Mutating a minibinder against a mycobacterial YbjN protein

The target, a YbjN domain-containing protein from Mycobacterium parmense: MCAGLIERYMSTCGLRYVRGEHEGEYFGVASVRARRLHVHLELSASFGDVLIMHVTPACTFPVADRARLARFADAWNRQDHHVTAIVHDCSDARRIGICARRSGWIRDDLSLEEFASAADSTVADAIDLFAELISIIEIPSAAHPLLRDAG

The starting minibinder, 67 residues long: MRKFKKRLKKLKKMIKSLIELFKEDFEEEIEVDEDTTTLEEFKEIVKKLGSFPFDFLLKRFIKKDVN

Backbone model:
């Protein structure tokens, strides 16, 4: 049901994707407003009807920036945005990451168009989040830029 | 032990697919072989990739192994 809707969205939009470890889990690449972002979609195993989306850039930050990233995320999260900024640990303990997360209950009768609209707006809000982050944290020669042009 | 090896092989296969999916975002060619890449080499590759889906999947794998 909800997993089938996610697959239809990914396939209909012509997005390249990979199924995850569980039914209802997908990883993909989204191109919105000439930006290329990594997307993770998962139906929560604990609740069944909760969709969780993560939109991530292809870069991380020195762990020394944790306090700065946390303050940025707190300021962003106090505003009325569709995505929550999540500061997260990395496998490399010297690095720290940030992603945009949106979660919500999924109606049984949600149309593909309604789902696509919500998913696309989540990616667009993630782009806004990361653009604002770049204006605060300059990383001019990073090997993996925070936002990557689609072209 | 056989169960762990099988889980690790599945994870390596998934990571290979993700590396191919996101390959335009990496500066160098990164290879994972589900049969020959050691767990320690795999962990270093995940660190090198430095992106949420790889870290997320590795953390999930390690967490399940402890349980």
């Amino acid at each position: 049901m909800c997993a089938g809707l996610i697959e239809r969205y990914m396939s209909t939009c012509g997005l390249r994707y990979v199924r995850g470890e569980h039914e209802g889990e997908y990883f993909g690449v989204a191109s919105v407003r000439a930006r290329r972002l990594h997307v993770h979609l998962e139906l929560s195993a604990s609740f069944g009807d909760v969709l969780i989306m993560h939109v991530t850039p292809a870069c991380t930050f020195p762990v020394a920036d944790r306090a700065r990233l946390a303050r940025f995320a707190d300021a962003w999260n106090r505003q009325d945005h569709h995505v929550t900024a999540i500061v997260h640990d990395c496998s490399d303990a010297r690095r720290i990451g940030i992603c945009a997360r949106r979660s919500g209950w999924i109606r049984d009768d949600l149309s593909l168009e309604e789902f696509a609209s919500a998913a696309d707006s989540t990616v667009a809000d993630a782009i806004d989040l990361f653009a604002e982050l770049i204006s605060i944290i300059e990383i001019p020669s990073a090997a993996h830029p925070l936002l990557r042009d689609a072209g | 032990m056989r169960k762990f090896k099988k889980r690790l092989k599945k994870l390596k296969k998934m990571i290979k697919s993700l590396i191919e999916l996101f390959k335009e975002d990496f500066e160098e060619e990164i290879e994972v072989d589900e049969d020959t890449t050691t767990l320690e080499e795999f962990k270093e590759i995940v660190k090198k990739l430095g992106s949420f889906p790889f870290d997320f999947l590795l953390k999930r794998f390690i967490k399940k192994d402890v349980n």

The site is a set of strands bordered by loops. On the strands, the target's hydrophobic Val18, Phe27 and Val29 lie near its polar His38, His40, His54 and Thr56. Around them the target offers an acidic patch (Glu21, Glu25, Glu42), a basic patch (Arg36, Arg148) and a loop running from Asp89 to Asp92. The binder meets this surface mainly with helices 1 and 3.

Nothing here has been made or measured: all structures and binding effects are predictions. Each mutant is built from and compared with the template, the best design so far, and mutations always refer to the binder.

Q: What do p.Phe52Tyr, p.Pro53Glu and p.Phe56Leu do in helix 3?

A: This mutant is expected to be a much weaker binder. In the template, binder Phe52 rests against target His54, Thr56 and His88, Pro53 against target Phe27, and Phe56 against target His40. The mutant cannot be placed reliably, so its contacts cannot explain the loss.

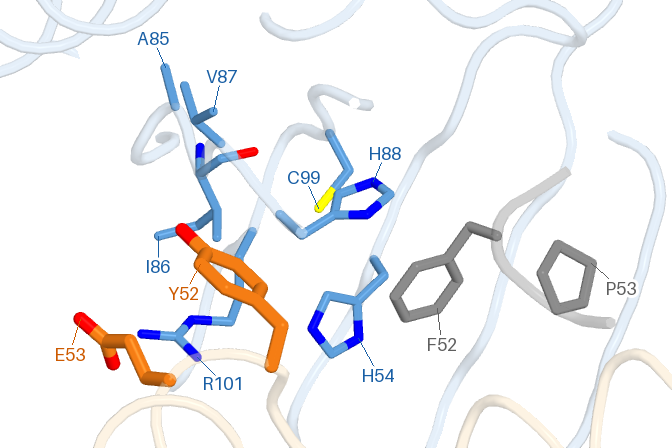
Mutations p.Phe52Tyr and p.Pro53Glu overlaid on the template's pose near target His54 and His88, with old side chains gray, new ones orange and target residues blue. Dashes in these pictures mark polar contacts in a single prediction; the text goes by what most predictions agree on, which may be fewer bonds.

Q: What about p.Met14Phe in helix 1, p.Phe26Asp in a loop and p.Asp55Glu in helix 3?

A: A weaker binder is expected. Binder Met14 touches target Gly20 and Glu21, whereas the phenylalanine spreads over target Val18, Arg19, Gly20 and Phe27. Binder Ser17 and Leu18 lose target Val18, perhaps displaced by the ring. Binder Glu55 keeps the aspartate's contacts, and position 26 has no steady partner either way.

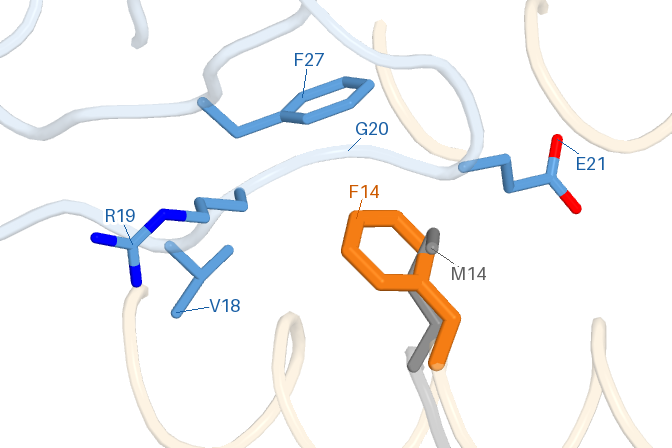
Mutation p.Met14Phe beside target Val18, Gly20 and Phe27.

Q: How does p.Met14Gln fare with p.Phe52Tyr and the loop mutation p.Thr36Val?

A: The result is expected to be a stronger binder, and becomes the template. Binder Gln14 hydrogen-bonds to the target backbone at Arg19 and Glu21. Binder Tyr52 keeps the old ring's packing and adds a hydrogen bond to target His54, while the binder's Val36 makes no lasting contact. Both new polar groups plausibly help, though neither is tested alone.

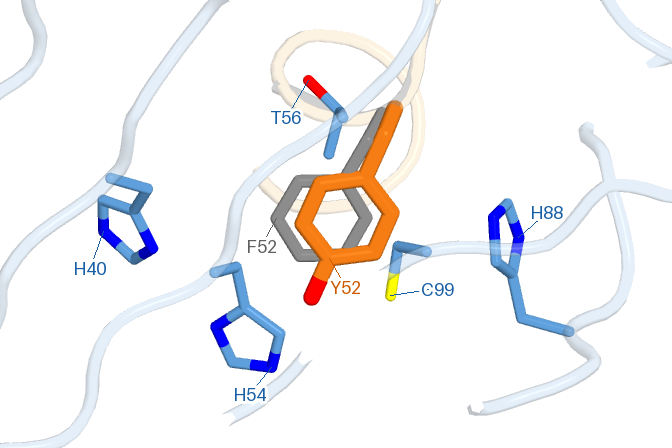
Mutation p.Phe52Tyr among target His54, Thr56 and His88.

Q: What happens with p.Pro53Glu and p.Phe56Leu on this template?

A: The pair is expected to give a stronger binder and is carried forward. Binder Glu53 stays against target Phe27 and hydrogen-bonds to target Thr56, which proline's side chain cannot do. Binder Leu56 keeps target His40 and also reaches Phe27. The first mutant has these same helix 3 residues and differs only at binder positions 14 and 36, so their effect appears to depend on context.

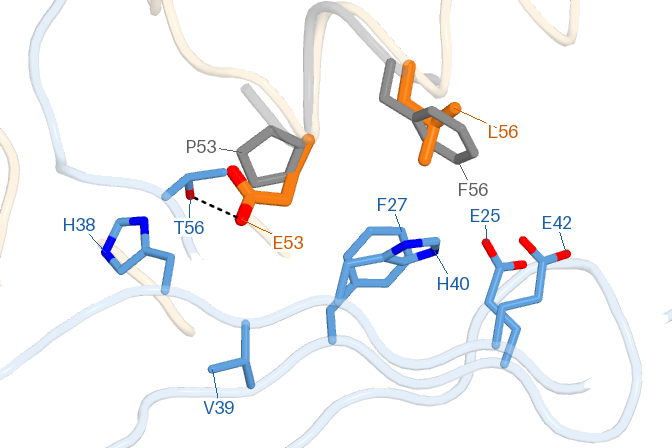
Mutations p.Pro53Glu and p.Phe56Leu with target Phe27, His40 and Thr56.

Q: And p.Val46Leu in helix 2, with p.Glu53Tyr and p.Arg60Ile in helix 3?

A: The prediction is a much weaker binder, with no dependable pose. Binder Val46 only grazes target Ser91, but Arg60 forms salt bridges with target Glu21, Glu25 and Glu42. Isoleucine cannot replace that charge, a likely cost, and tyrosine may fit poorly beside target Thr56.

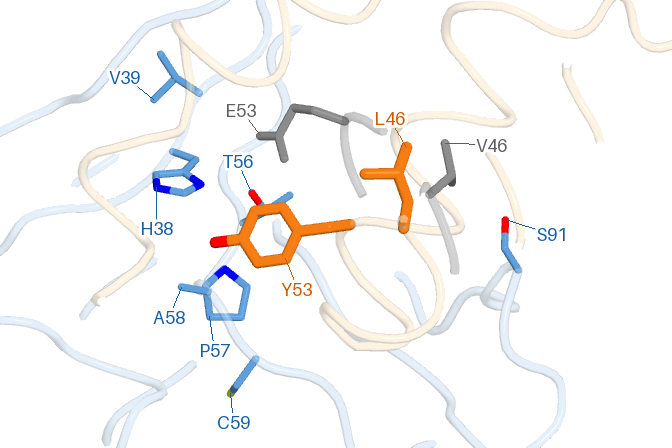
Mutations p.Glu53Tyr and p.Val46Leu on the template's pose, near target His38, Thr56 and Ser91.

Q: What follows from p.Leu18Met in helix 1, p.Gly50His in a loop and p.Leu57Thr in helix 3?

A: This combination is expected to be a far weaker binder. Both binder leucines meet target Phe27, Leu57 only lightly, and binder Gly50 brushes target Thr60. The mutant's placement is uncertain, so poorer hydrophobic cover or a strained loop are only guesses.

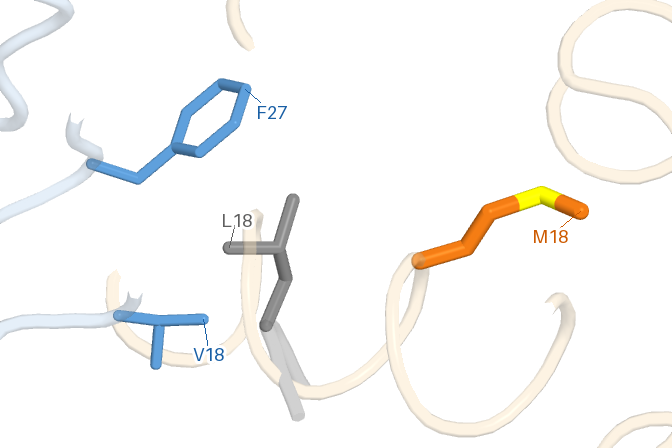
Mutation p.Leu18Met on the template's pose, beside target Val18 and Phe27.

Q: How about p.Lys47Tyr in helix 2, together with p.Glu53Asp and p.Arg60Ser?

A: A much weaker binder is expected. Binder Ser60 hydrogen-bonds to target Glu25, but the arginine's salt bridges are gone. The shorter binder Asp53 bonds to target His38 instead of Thr56, and binder Tyr52 loses its bond to target His54. These losses seem to outweigh gains such as a hydrogen bond from binder Tyr47 to target Asp92.

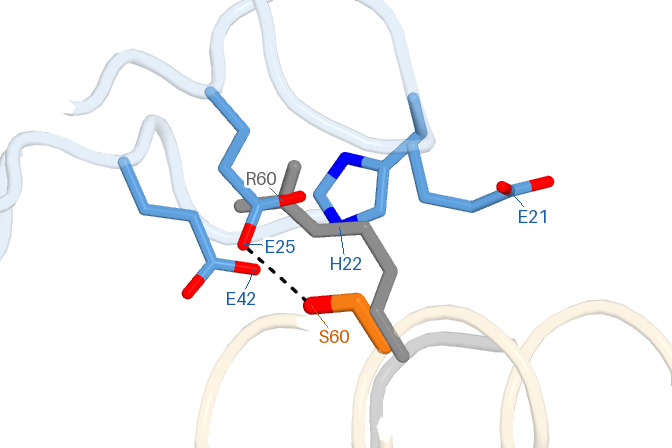
Mutation p.Arg60Ser near target Glu21, Glu25 and Glu42, with the template laid onto the mutant's pose.

Q: What do p.Leu21Ile, p.Phe22Leu and p.Asp25Glu do in helix 1?

A: Together they are expected to make a much weaker binder. In the template, Leu21 lies across target Arg16, Tyr17 and Phe27 through Val29, Phe22 covers target Val29 and His38, and Asp25 pairs with target Arg36 and hydrogen-bonds to His38. No reliable pose emerges for the mutant. Each swap preserves chemical character, which suggests that shape and reach matter here.

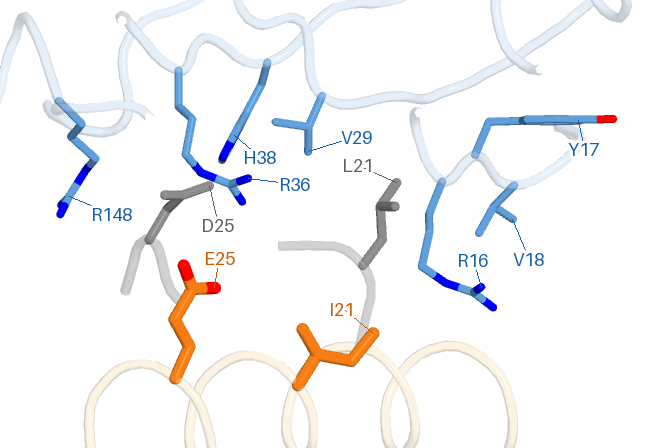
Mutations p.Leu21Ile and p.Asp25Glu on the template's pose, with target Tyr17, Val29, Arg36 and His38.

Q: What if helix 1 takes p.Gln14Val, p.Phe22Tyr and p.Asp25Pro?

A: The mutant is expected to be a far weaker binder. Binder Tyr22 keeps the ring's contacts, but Val14 cannot bond to the backbone of target Arg19. Binder Pro25 touches target Arg36 without a salt bridge and gives up target His38 and Arg148. Proline may also distort the helix.

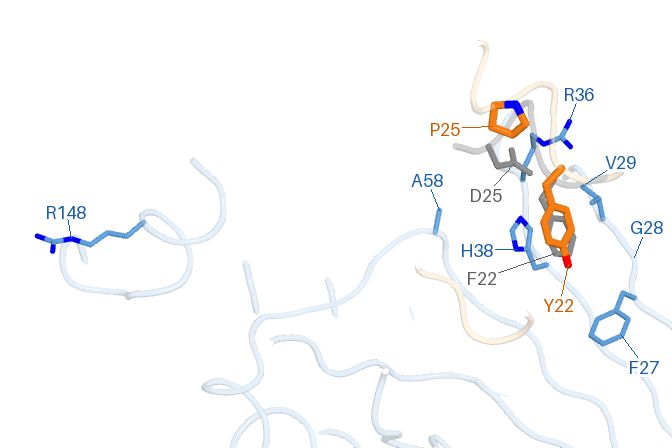
Mutations p.Phe22Tyr and p.Asp25Pro with target Val29, Arg36, His38 and Arg148.

Q: Where do p.Leu11Phe in helix 1 and p.Ile30Gln in a loop lead?

A: Predicted binding is about the same, and the template stays. Neither position holds a steady contact with the target before or after.

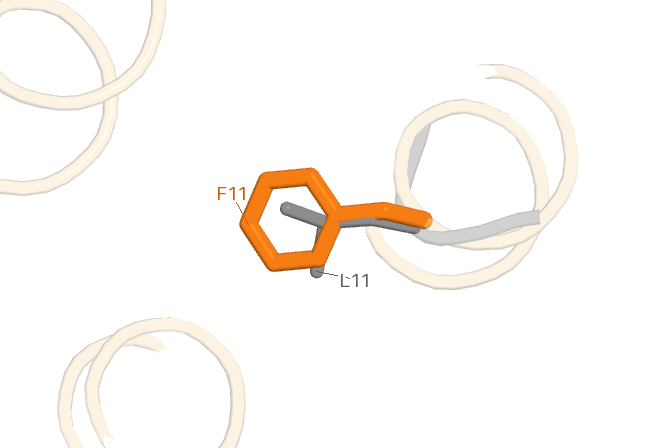
Mutation p.Leu11Phe, with no target residue close enough to draw.

Q: What comes of p.Ser51Gln in a loop, plus p.Leu57Val and p.Asp65Asn in helix 3?

A: A stronger binder is expected, and this becomes the template. Binder Val57 sits against target Phe27, which the leucine only skims. Binder Gln51 just reaches target His38 and Ala58, Asn65 has no steady partner, and binder Asp25 regains a salt bridge with target Arg148. A closer fit may be the reason, but no single mutation can take the credit.

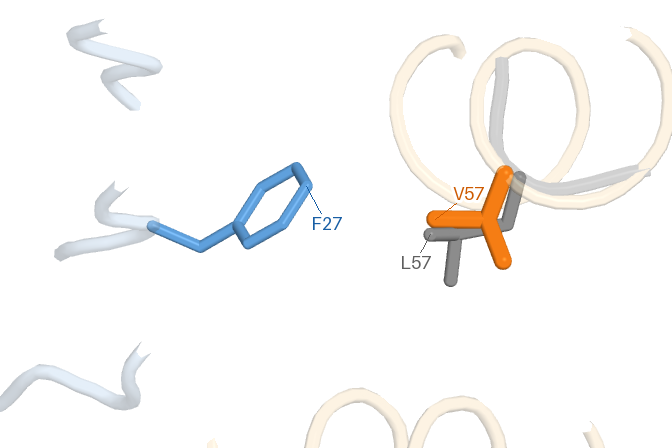
Mutation p.Leu57Val beside target Phe27.

Q: How does p.Lys23Gly in helix 1 fare with the loop mutations p.Asp33Ile and p.Asp35Lys?

A: This one is expected to be a much weaker binder, and lacks a trustworthy pose. None of the original residues steadily touches the target, so contacts offer no explanation. Glycine may loosen the helix, or the loop changes may upset the fold.

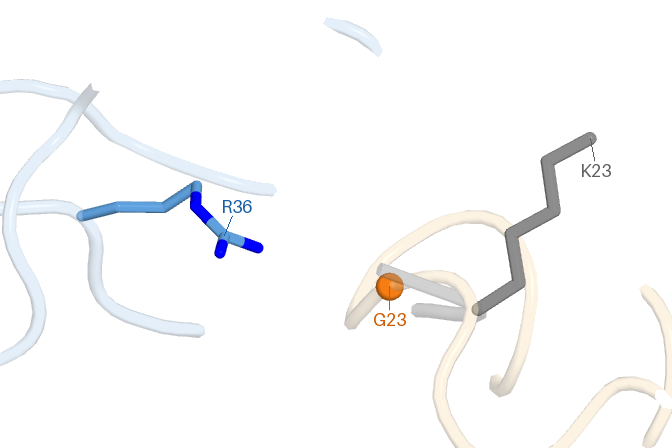
Mutation p.Lys23Gly on the template's pose, near target Arg36.

Q: What about p.Leu18Met, p.Glu53Gly and p.Leu56Ala?

A: The mutant is expected to bind about as well as the template, which is retained. Binder Met18 keeps target Phe27, but Gly53 loses the bond to target Thr56, and Ala56 lets go of target Phe27 and His40. Binder Gln51 settles against target His38, yet the contacts do not really explain why the losses cost so little.

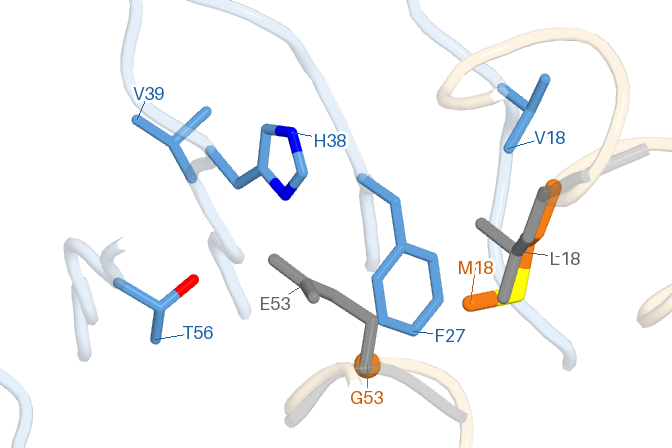
Mutations p.Glu53Gly and p.Leu18Met with target Val18, Phe27 and Thr56.

Q: And p.Ser17Ala in helix 1, paired with p.Ile30Gln?

A: The expectation is a much weaker binder, whose position is unresolved. Binder Ser17 only brushes target Val18, and p.Ile30Gln appears in an earlier neutral mutant. The contacts leave this result unexplained.

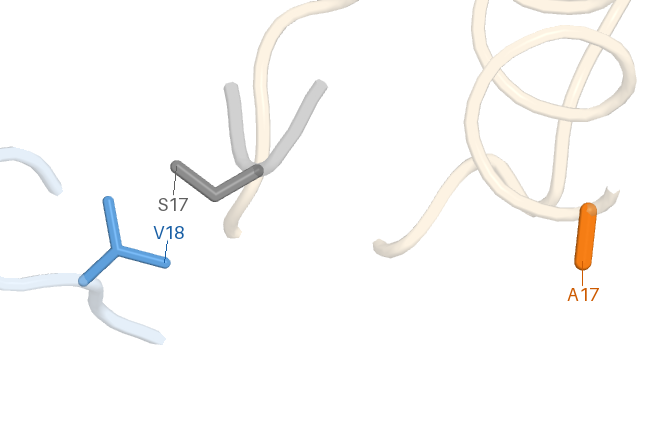
Mutation p.Ser17Ala on the template's pose, beside target Val18.

Q: What happens with p.Phe22Leu, p.Asp55Ser and p.Leu56Lys?

A: They are expected to yield a far weaker binder, with no convincing pose. Shrinking binder Phe22 may uncover target Val29 and His38, and serine may not reproduce binder Asp55's hydrogen bonds to target Ser91. Lysine also brings a charge to where leucine meets target Phe27 and His40. Any of these could contribute.

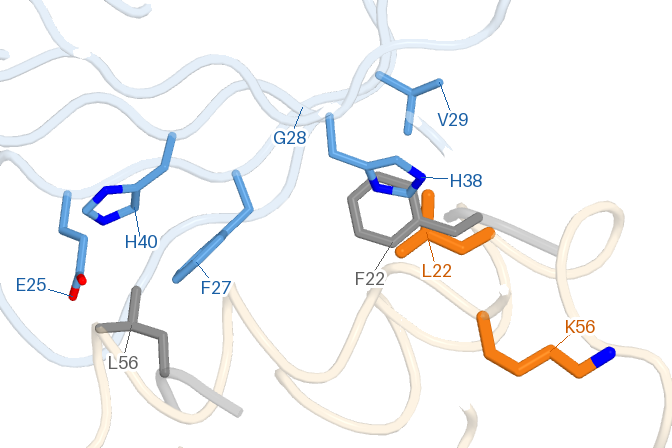
Mutations p.Phe22Leu and p.Leu56Lys with target Phe27, Val29, His38 and His40.

Q: How do p.Lys47Arg and p.Asp55Glu combine with p.Lys64Trp in helix 3?

A: Little change in binding is expected, and the template stands. Binder Arg47 gains a salt bridge to target Asp92, while Trp64 forfeits the lysine's bridge to target Glu21, so the effects may cancel. Binder Glu55 preserves the hydrogen bonds to target Ser91.

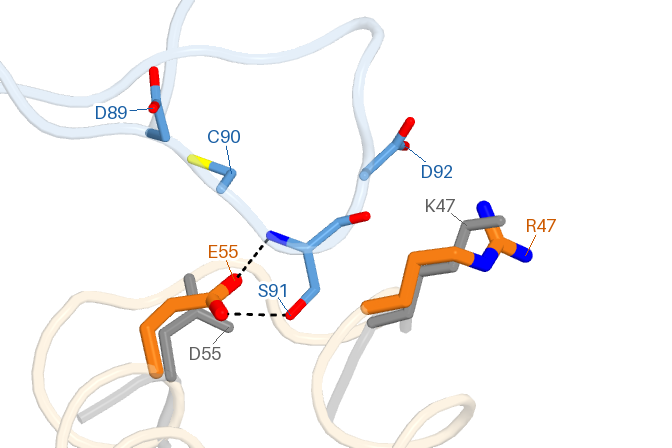
Mutations p.Asp55Glu and p.Lys47Arg beside target Cys90, Ser91 and Asp92.

Q: What do p.Gln51Ile, p.Glu53Met and p.Asp55Gln bring?

A: This mutant is expected to be a weaker binder. Binder Ile51 leans on target His38, and Met53 spreads over target Phe27 and His38 through His40, without the bond to Thr56. Binder Gln55 still bonds to target Ser91 but packs less, and binder Leu56 loses target Phe27. Extra hydrophobic contact may be a poor trade on this partly polar surface.

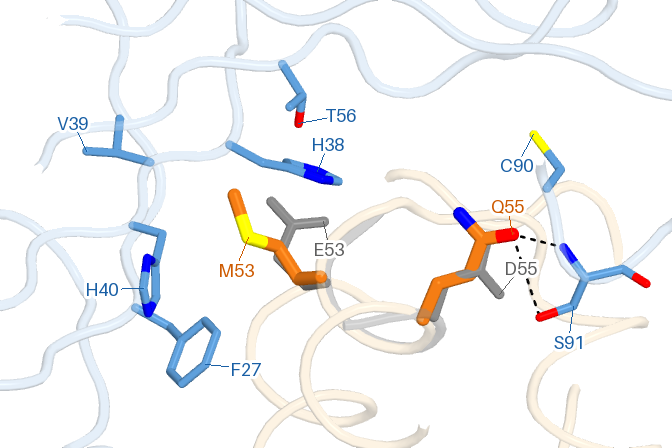
Mutations p.Glu53Met and p.Asp55Gln with target Phe27, His38, Thr56 and Ser91.

Q: What about p.Phe4Tyr in helix 1 and p.Thr37Ser in a loop?

A: A binder of similar strength is expected, so the template is unchanged. Both mutations are mild, and neither position steadily meets the target in either design.

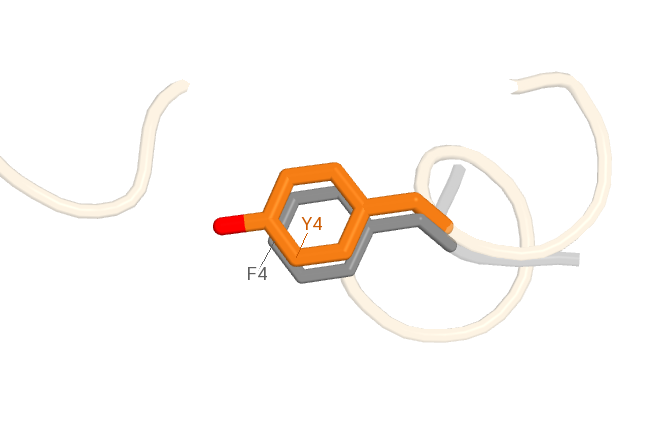
Mutation p.Phe4Tyr, with no target residue near enough to draw.

The best design overall is expected to be a much stronger binder than the start, and its interface is predicted with confidence. It carries p.Met14Gln, p.Thr36Val, p.Ser51Gln, p.Phe52Tyr, p.Pro53Glu, p.Phe56Leu, p.Leu57Val and p.Asp65Asn.

Its sequence: MRKFKKRLKKLKKQIKSLIELFKEDFEEEIEVDEDVTTLEEFKEIVKKLGQYEFDLVLKRFIKKNVN

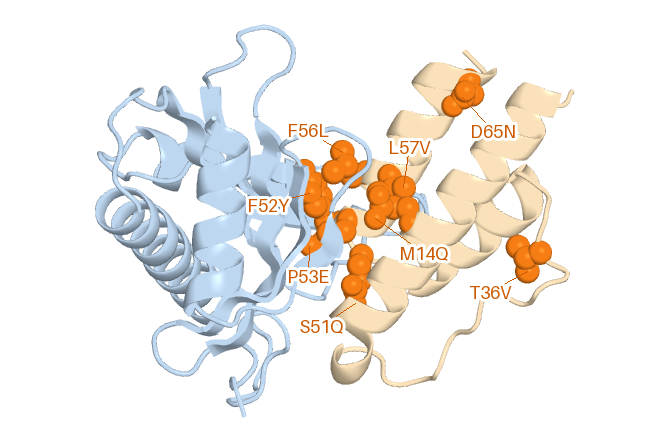
The final complex, with the target pale blue, the binder pale orange and side chains that differ from the start as orange spheres.

What does this target want? Because the mutations come in groups, each preference is an inference. The predictions favor hydrophobic cover for target Phe27 and Val29, supplied by binder Leu18, Leu21, Phe22, Leu56 and Val57. They also favor matching charges around it: binder Glu24 and Asp25 for the target's basic patch, and binder Arg60, supported by Lys64, for its acidic patch.

For hydrogen bonds, they favor binder Gln14 at the backbone of target Arg19, binder Tyr52 at target His54, and an acidic residue at binder position 55 for target Ser91. Binder Glu53 and Leu56 fit well but look dispensable in at least one setting.

The predictions disfavor combinations that remove binder Arg60, reshape its Leu21, Phe22 and Asp25, or put glycine or proline into that stretch of helix 1. Even positions with little target contact deserve caution, since changing them can sharply weaken predicted binding.